The target was a transglycosylase SLT domain-containing protein from Pseudomonadota.

Target sequence (residues written without a prefix): MVYYGLAKPSHTWDYARMVCDCLGHGDNRTAMAMLIETAAQETHCGQYRDPTPGGAGRGLCQIDQIAFEDIQRRTREANVGKVFERFNVNIQEVEHSALDNSPLLSMIFCRLFYMLIPEPFPIHVEGRAAYWKRYYNTSCGAGTEAEYIENAKRYTL

Starting antibody Fv (heavy chain H: and light chain L:, each numbered sequentially): VH: QVQLQQSGPELVRPGVSVKISCKGSGYTFTSYYLHWVKQSHAKSLEWIGVFDPSDGGANYNQKFKGRATMTVDKSSSTAYMELARLTSEDSAIYYCARSSNNDSDIGIMGYWGQGTSVTVSS VL: DIVLTQSPASLAVSLGQRATISCRASESLKFRPINLLNWFQQKPGQPPKLLISAASNLASGVPARFIGSGSGTDFSLNIHPVEEDDTAMYFCQQNYYPPRTFGGGTKLEIK

All structures and effects reported here were predicted by computation rather than measured.

Round 1 combined H:N59→L in CDR-H2 with H:D105→P in CDR-H3, and predicted affinity fell sharply against the starting design, which remained the reference. H:N59 had hydrogen-bonded to R76. H:D105 had packed against R76 and M115, hydrogen-bonded to N79 and paired its backbone with that of M115. The variant could not be placed reliably on the target, so its contacts were unknown. Losing two polar side chains while constraining the loop with proline was a plausible cause.

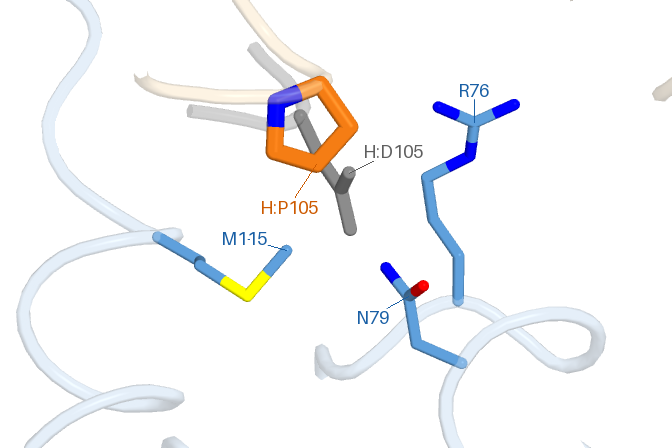
H:D105→P beside R76, N79 and M115, with the old side chain in gray, the new one in orange and target residues in blue. Only one of the repeated predictions is pictured each time, with dashes for its possible hydrogen bonds; only those that persist from model to model count as bonds in the text.

Round 2 introduced H:I106→T in CDR-H3 and L:Y97→L in CDR-L3. What this did to predicted binding, relative to the reference, was improve it. Isoleucine had only packed against L116, I117 and P118. Threonine still packed against L116 and P118 but also hydrogen-bonded to the backbone from M115 to I117, suggesting that a small hydroxyl-bearing residue suited this exposed main chain. L:L97 kept the tyrosine's contact with R74 and added R73. Elsewhere, H:D105 gained a salt bridge with R76, while L:Y96 lost its hydrogen bond to R73. The two replacements, whose contributions were not separated, entered the new reference together.

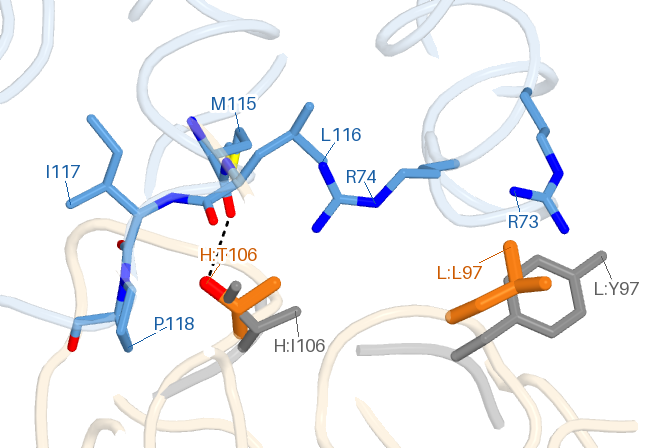
H:I106→T and L:Y97→L with R73, R74 and the stretch from M115 to P118.

In round 3, H:D52→Y in CDR-H2 and H:D103→G in CDR-H3 seemed to disfavor modelled complex formation, and the reference was kept. H:D52 had formed a salt bridge with K82 and a hydrogen bond with target H25, whereas the uncharged tyrosine only grazed K82. H:D103 had packed against P120 and F121 and hydrogen-bonded to R111 and the F121 backbone; glycine had just a marginal contact with M115. Either loss could have accounted for the decline.

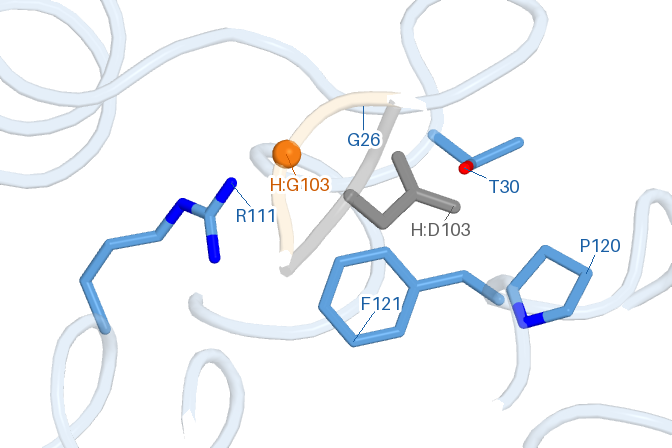
H:D103→G with R111, P120 and F121.

Round 4 set L:F31→Y in CDR-L1 and L:Y96→L in CDR-L3 against the reference, and the advantage in predicted binding went to the reference. L:F31 had lain against D70, R74, F113, L116 and I117, and tyrosine kept all but F113. Leucine at L:96 preserved the backbone hydrogen bond to R74 but not the packing, perhaps because a flat ring lies along an arginine side chain more readily. H:N59 also lost contact with A78.

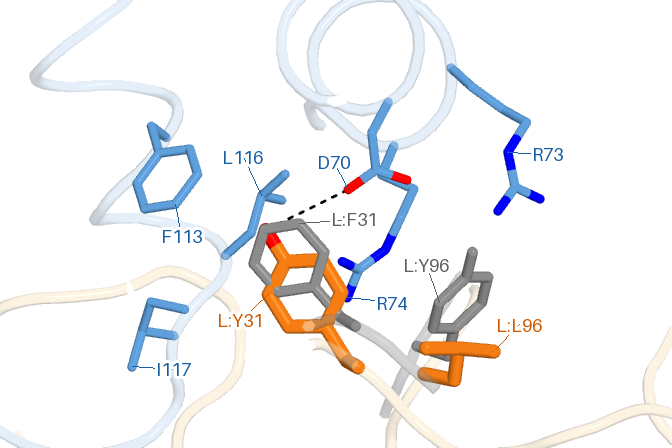
L:F31→Y and L:Y96→L with D70, R74, F113, L116 and I117.

For round 5, with L:P33→Y in CDR-L1 and L:P98→D in CDR-L3, predicted affinity was essentially flat, and neither replacement was kept. Tyrosine exchanged the proline's packing on R134 and Y135 for a contact with T138. L:D98 formed a salt bridge with R76, where proline had only brushed R74. However, H:Y33 and H:N59 lost their hydrogen bonds to R76, and the like-charged L:R100 came close to it. The arginine appeared to have swapped partners without net benefit.

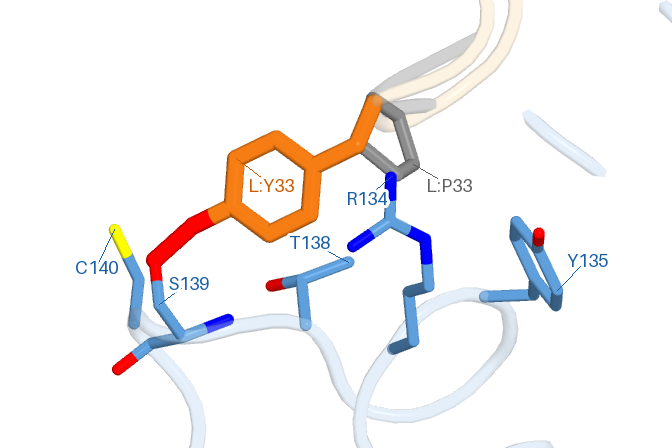
L:P33→Y with R134, Y135 and T138.

Round 6 paired H:Y33→N in CDR-H1 with H:D105→R. Their effect on predicted binding was to reduce it greatly, and the reference stood. H:Y33 had packed against and hydrogen-bonded to both H25 and R76, while the shorter asparagine scarcely reached R76. Arginine at H:105 still touched M115, but it lost the salt bridge and hydrogen bonds of the aspartate and placed a positive charge near R76 and K82. Repulsion from this basic patch probably compounded the loss of the ring.

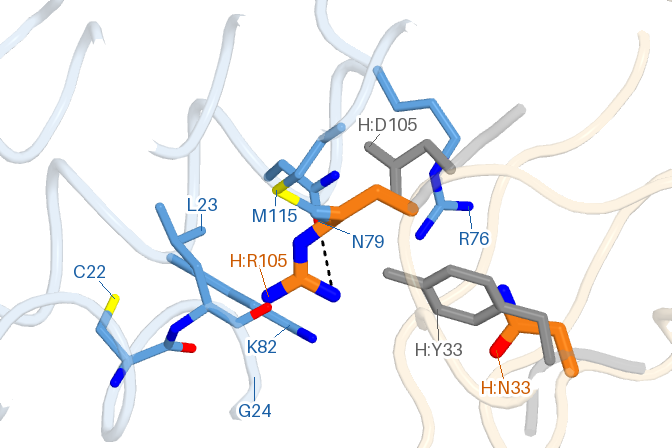
H:Y33→N and H:D105→R with R76, N79, K82 and M115.

In round 7, L:F31→K and L:R32→W in CDR-L1 appeared to strongly disfavor the predicted complex relative to the reference, and were discarded. Lysine retained only D70 of the five residues that the phenylalanine had touched, leaving the hydrophobic F113, L116 and I117 without that partner. Tryptophan kept a contact with T138 but lost the arginine's salt bridge to D64, its packing on F113 and its hydrogen bond to the Y136 backbone. The loop thus seemed to have lost both a nonpolar and a charged anchor.

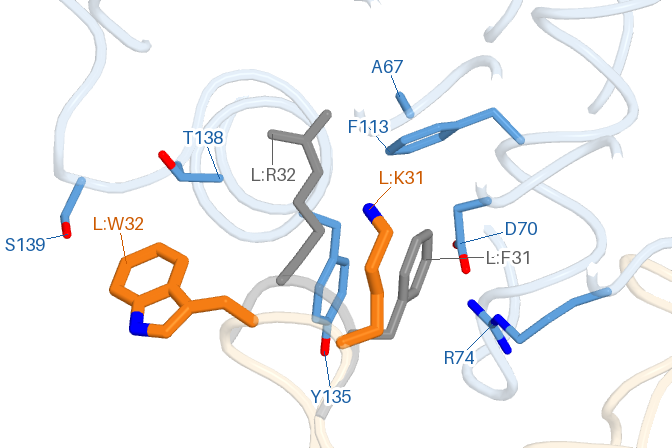
L:F31→K and L:R32→W with D70, R74, F113, Y135 and T138.

Round 8 compared H:N59→W plus L:L97→P with the reference, which held a large advantage in predicted binding. H:N59 had lain along R76, E77 and A78, hydrogen-bonding to R76 and the A78 backbone; tryptophan merely packed on R76. Proline gave up the leucine's packing on R73 and R74, keeping only a faint touch on the latter. H:Y33 also lost its hold on R76. Together with round 1, this suggested a preference for a small polar residue at H:59, although neither round changed it alone.

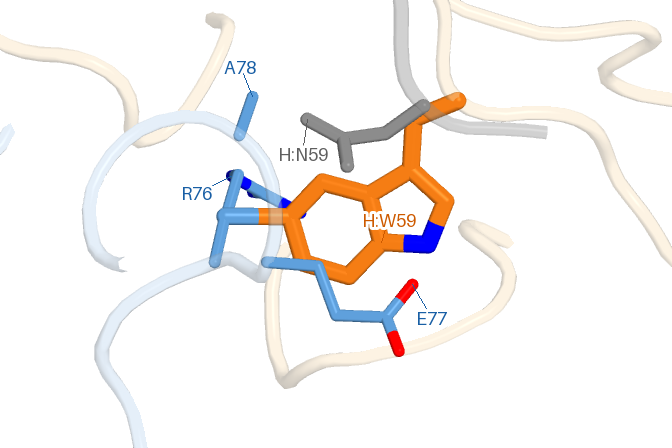
H:N59→W with R76, E77 and A78.

Round 9 placed H:N101→R and H:G107→F in CDR-H3. Predicted affinity dropped steeply, so the reference was unchanged. H:N101 had hydrogen-bonded to the P118 backbone and packed on P120, whereas arginine left both for a salt bridge with D27. Glycine had made only slight contact with P118, and phenylalanine packed against R76 instead. H:Y33 and H:D52 lost contacts with H25. The new interactions apparently came with a shifted fit that cost more than they returned.

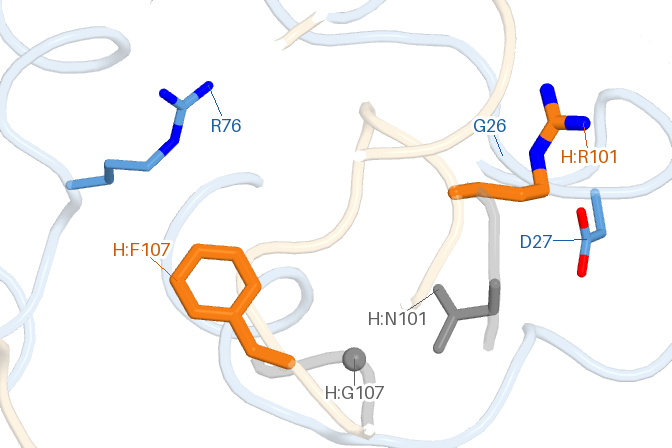
H:N101→R and H:G107→F with G26, D27 and R76, the old binder laid onto the new pose.

Round 10 tested L:F31→L with L:L97→I. What the pair did to predicted binding was lower it substantially, and it was not retained. Leucine at L:31 still packed on L116 and I117 but no longer reached D70, R74 or F113. Isoleucine at L:97 touched R73 and R74 just as leucine had. The contacts therefore pointed mainly to L:31, where hydrophobicity without the breadth of a ring seemed insufficient.

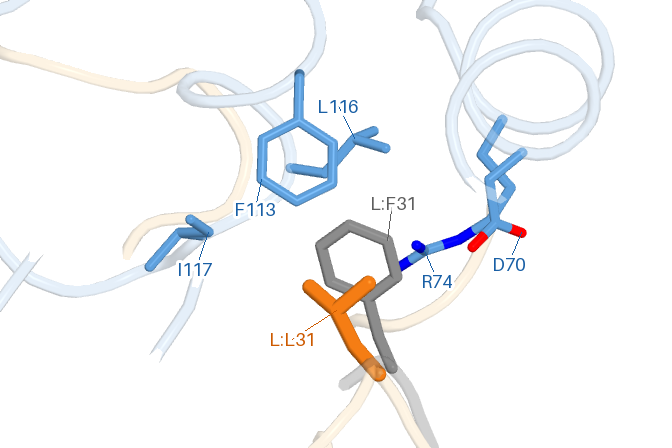
L:F31→L with D70, R74, F113, L116 and I117.

In round 11, H:A58→V in CDR-H2 and H:G107→W seemed to markedly disfavor modelled complex formation, leaving the reference in place. Alanine and valine were both at the fringe of A78. Tryptophan at H:107 packed against R76, as phenylalanine had, and the adjacent H:T106 lost its hydrogen bonds to the M115 and I117 backbones. A bulky residue here probably pushed CDR-H3 out of its fit along that segment.

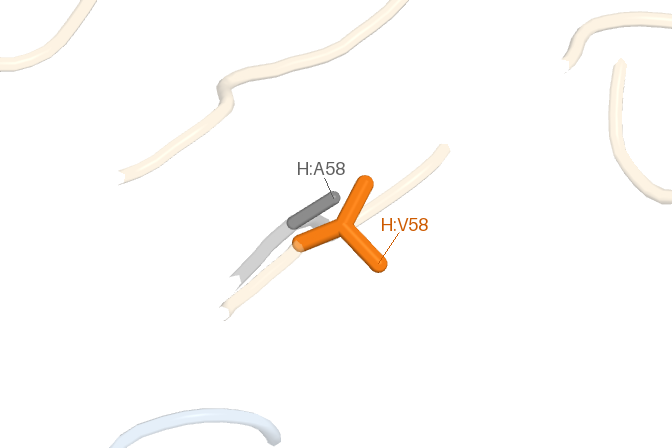
H:A58→V, with no target residue close enough to be drawn.

Round 12 matched L:F31→I and L:P33→S against the reference, and predicted binding favored the reference by a wide margin. Isoleucine kept only the D70 contact, making it another nonaromatic residue that failed to span the site occupied by L:F31. Serine traded the proline's packing on R134 and Y135 for a hydrogen bond to the R134 backbone. The loss of the ring looked the likelier cause, and neither replacement was adopted.

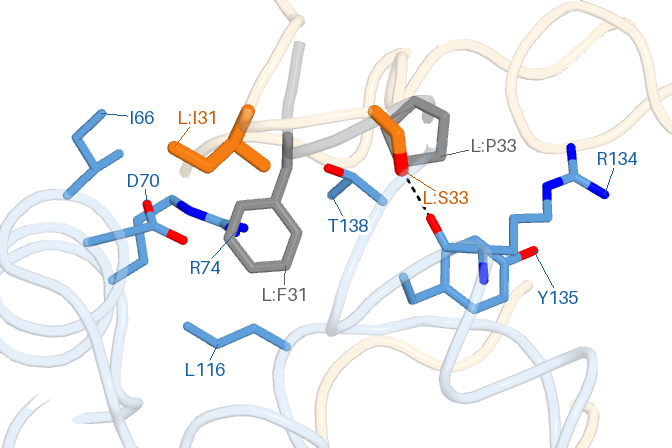
L:F31→I and L:P33→S with D70, R74, L116, R134 and Y135.

With H:G107→A and L:P33→S in round 13, predicted affinity went up, and the variant became the reference. Serine again hydrogen-bonded to the R134 backbone in place of the proline's packing, this time with L:F31 intact, which supported attributing the previous decline to the isoleucine. Alanine, like glycine, only skimmed P118, so its contacts explained little; it may have steadied the loop without the crowding of an aromatic ring. H:Y32 and H:N102 gained contacts with D27 and G26, respectively, as H:Y33 and H:D52 lost contacts with H25. That shift had also occurred in rounds 7 and 12, so it could not explain the gain by itself.

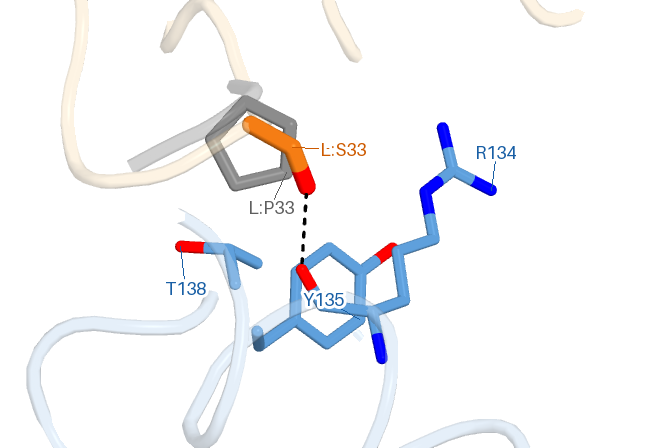
L:P33→S with R134, Y135 and T138.

Round 14 combined H:S100→D in CDR-H3 with L:F31→Y. What this did to predicted binding was essentially nothing, and the reference was retained. Position H:100 stayed peripheral, brushing D27 as serine and P118 as aspartate. Tyrosine at L:31 preserved all five packing partners and added a hydrogen bond to the F113 backbone. A second aromatic residue thus appeared acceptable, hinting that L:Y96→L had caused the decline in round 4, although the backgrounds differed.

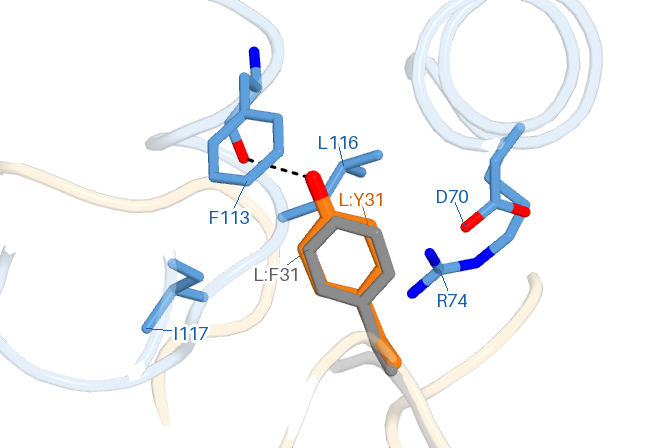
L:F31→Y with D70, R74, F113, L116 and I117.

In round 15, H:G57→S in CDR-H2 and L:E27→D in CDR-L1 seemed to leave modelled complex formation about unaffected, and neither was kept. Glycine had been marginally in contact with R76, and serine only grazed R76, A78 and K82. The shorter aspartate lost the glutamate's salt bridge to R73 and found no steady partner. Heavy-chain contacts also moved back from G26 and D27 toward H25. The salt bridge was therefore either dispensable or offset by these changes.

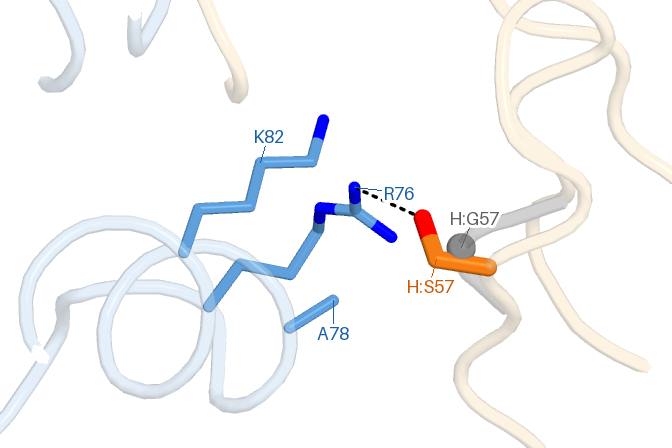
H:G57→S with R76, A78 and K82.

The best design overall was that of round 13, carrying H:I106→T, H:G107→A, L:P33→S and L:Y97→L. It had a confidently modelled interface and was predicted to bind far better than the starting design.

Final sequence: VH: QVQLQQSGPELVRPGVSVKISCKGSGYTFTSYYLHWVKQSHAKSLEWIGVFDPSDGGANYNQKFKGRATMTVDKSSSTAYMELARLTSEDSAIYYCARSSNNDSDTAIMGYWGQGTSVTVSS VL: DIVLTQSPASLAVSLGQRATISCRASESLKFRSINLLNWFQQKPGQPPKLLISAASNLASGVPARFIGSGSGTDFSLNIHPVEEDDTAMYFCQQNYLPPRTFGGGTKLEIK

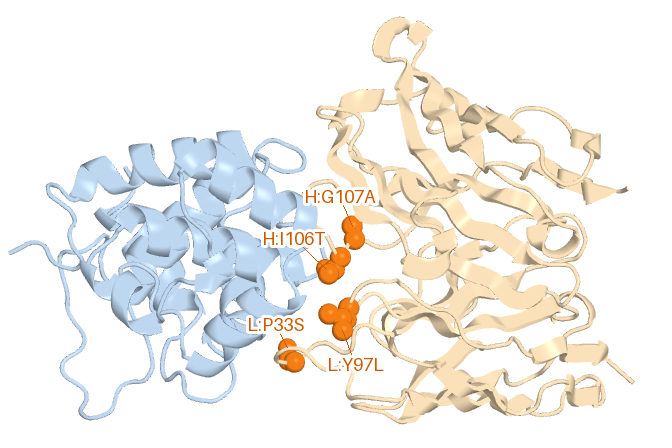
The whole final complex, with the target in pale blue, the binder in pale orange and side chains that differ from the start as orange spheres.

Because replacements were always made in pairs, the preferences at single positions were inferred. The predictions favored an aromatic ring at L:31 across D70, R74, F113, L116 and I117, with L:R32 paired to D64 and L:Y96 and L:L97 resting on R74. Small hydroxyl-bearing residues at H:106 and L:33 suited the target backbone at M115–L116 and R134, while H:N101 and H:D103 held the segment from P118 to F121. The basic patch of R76 and K82 was best met by acidic H:D52, H:D55 and H:D105, supported by hydrogen bonds from H:Y33 and H:N59. The predictions argued against nonaromatic residues at L:31, large rings at H:107, arginine or proline at H:105, hydrophobic residues at H:59, and new salt bridges that displaced existing contacts.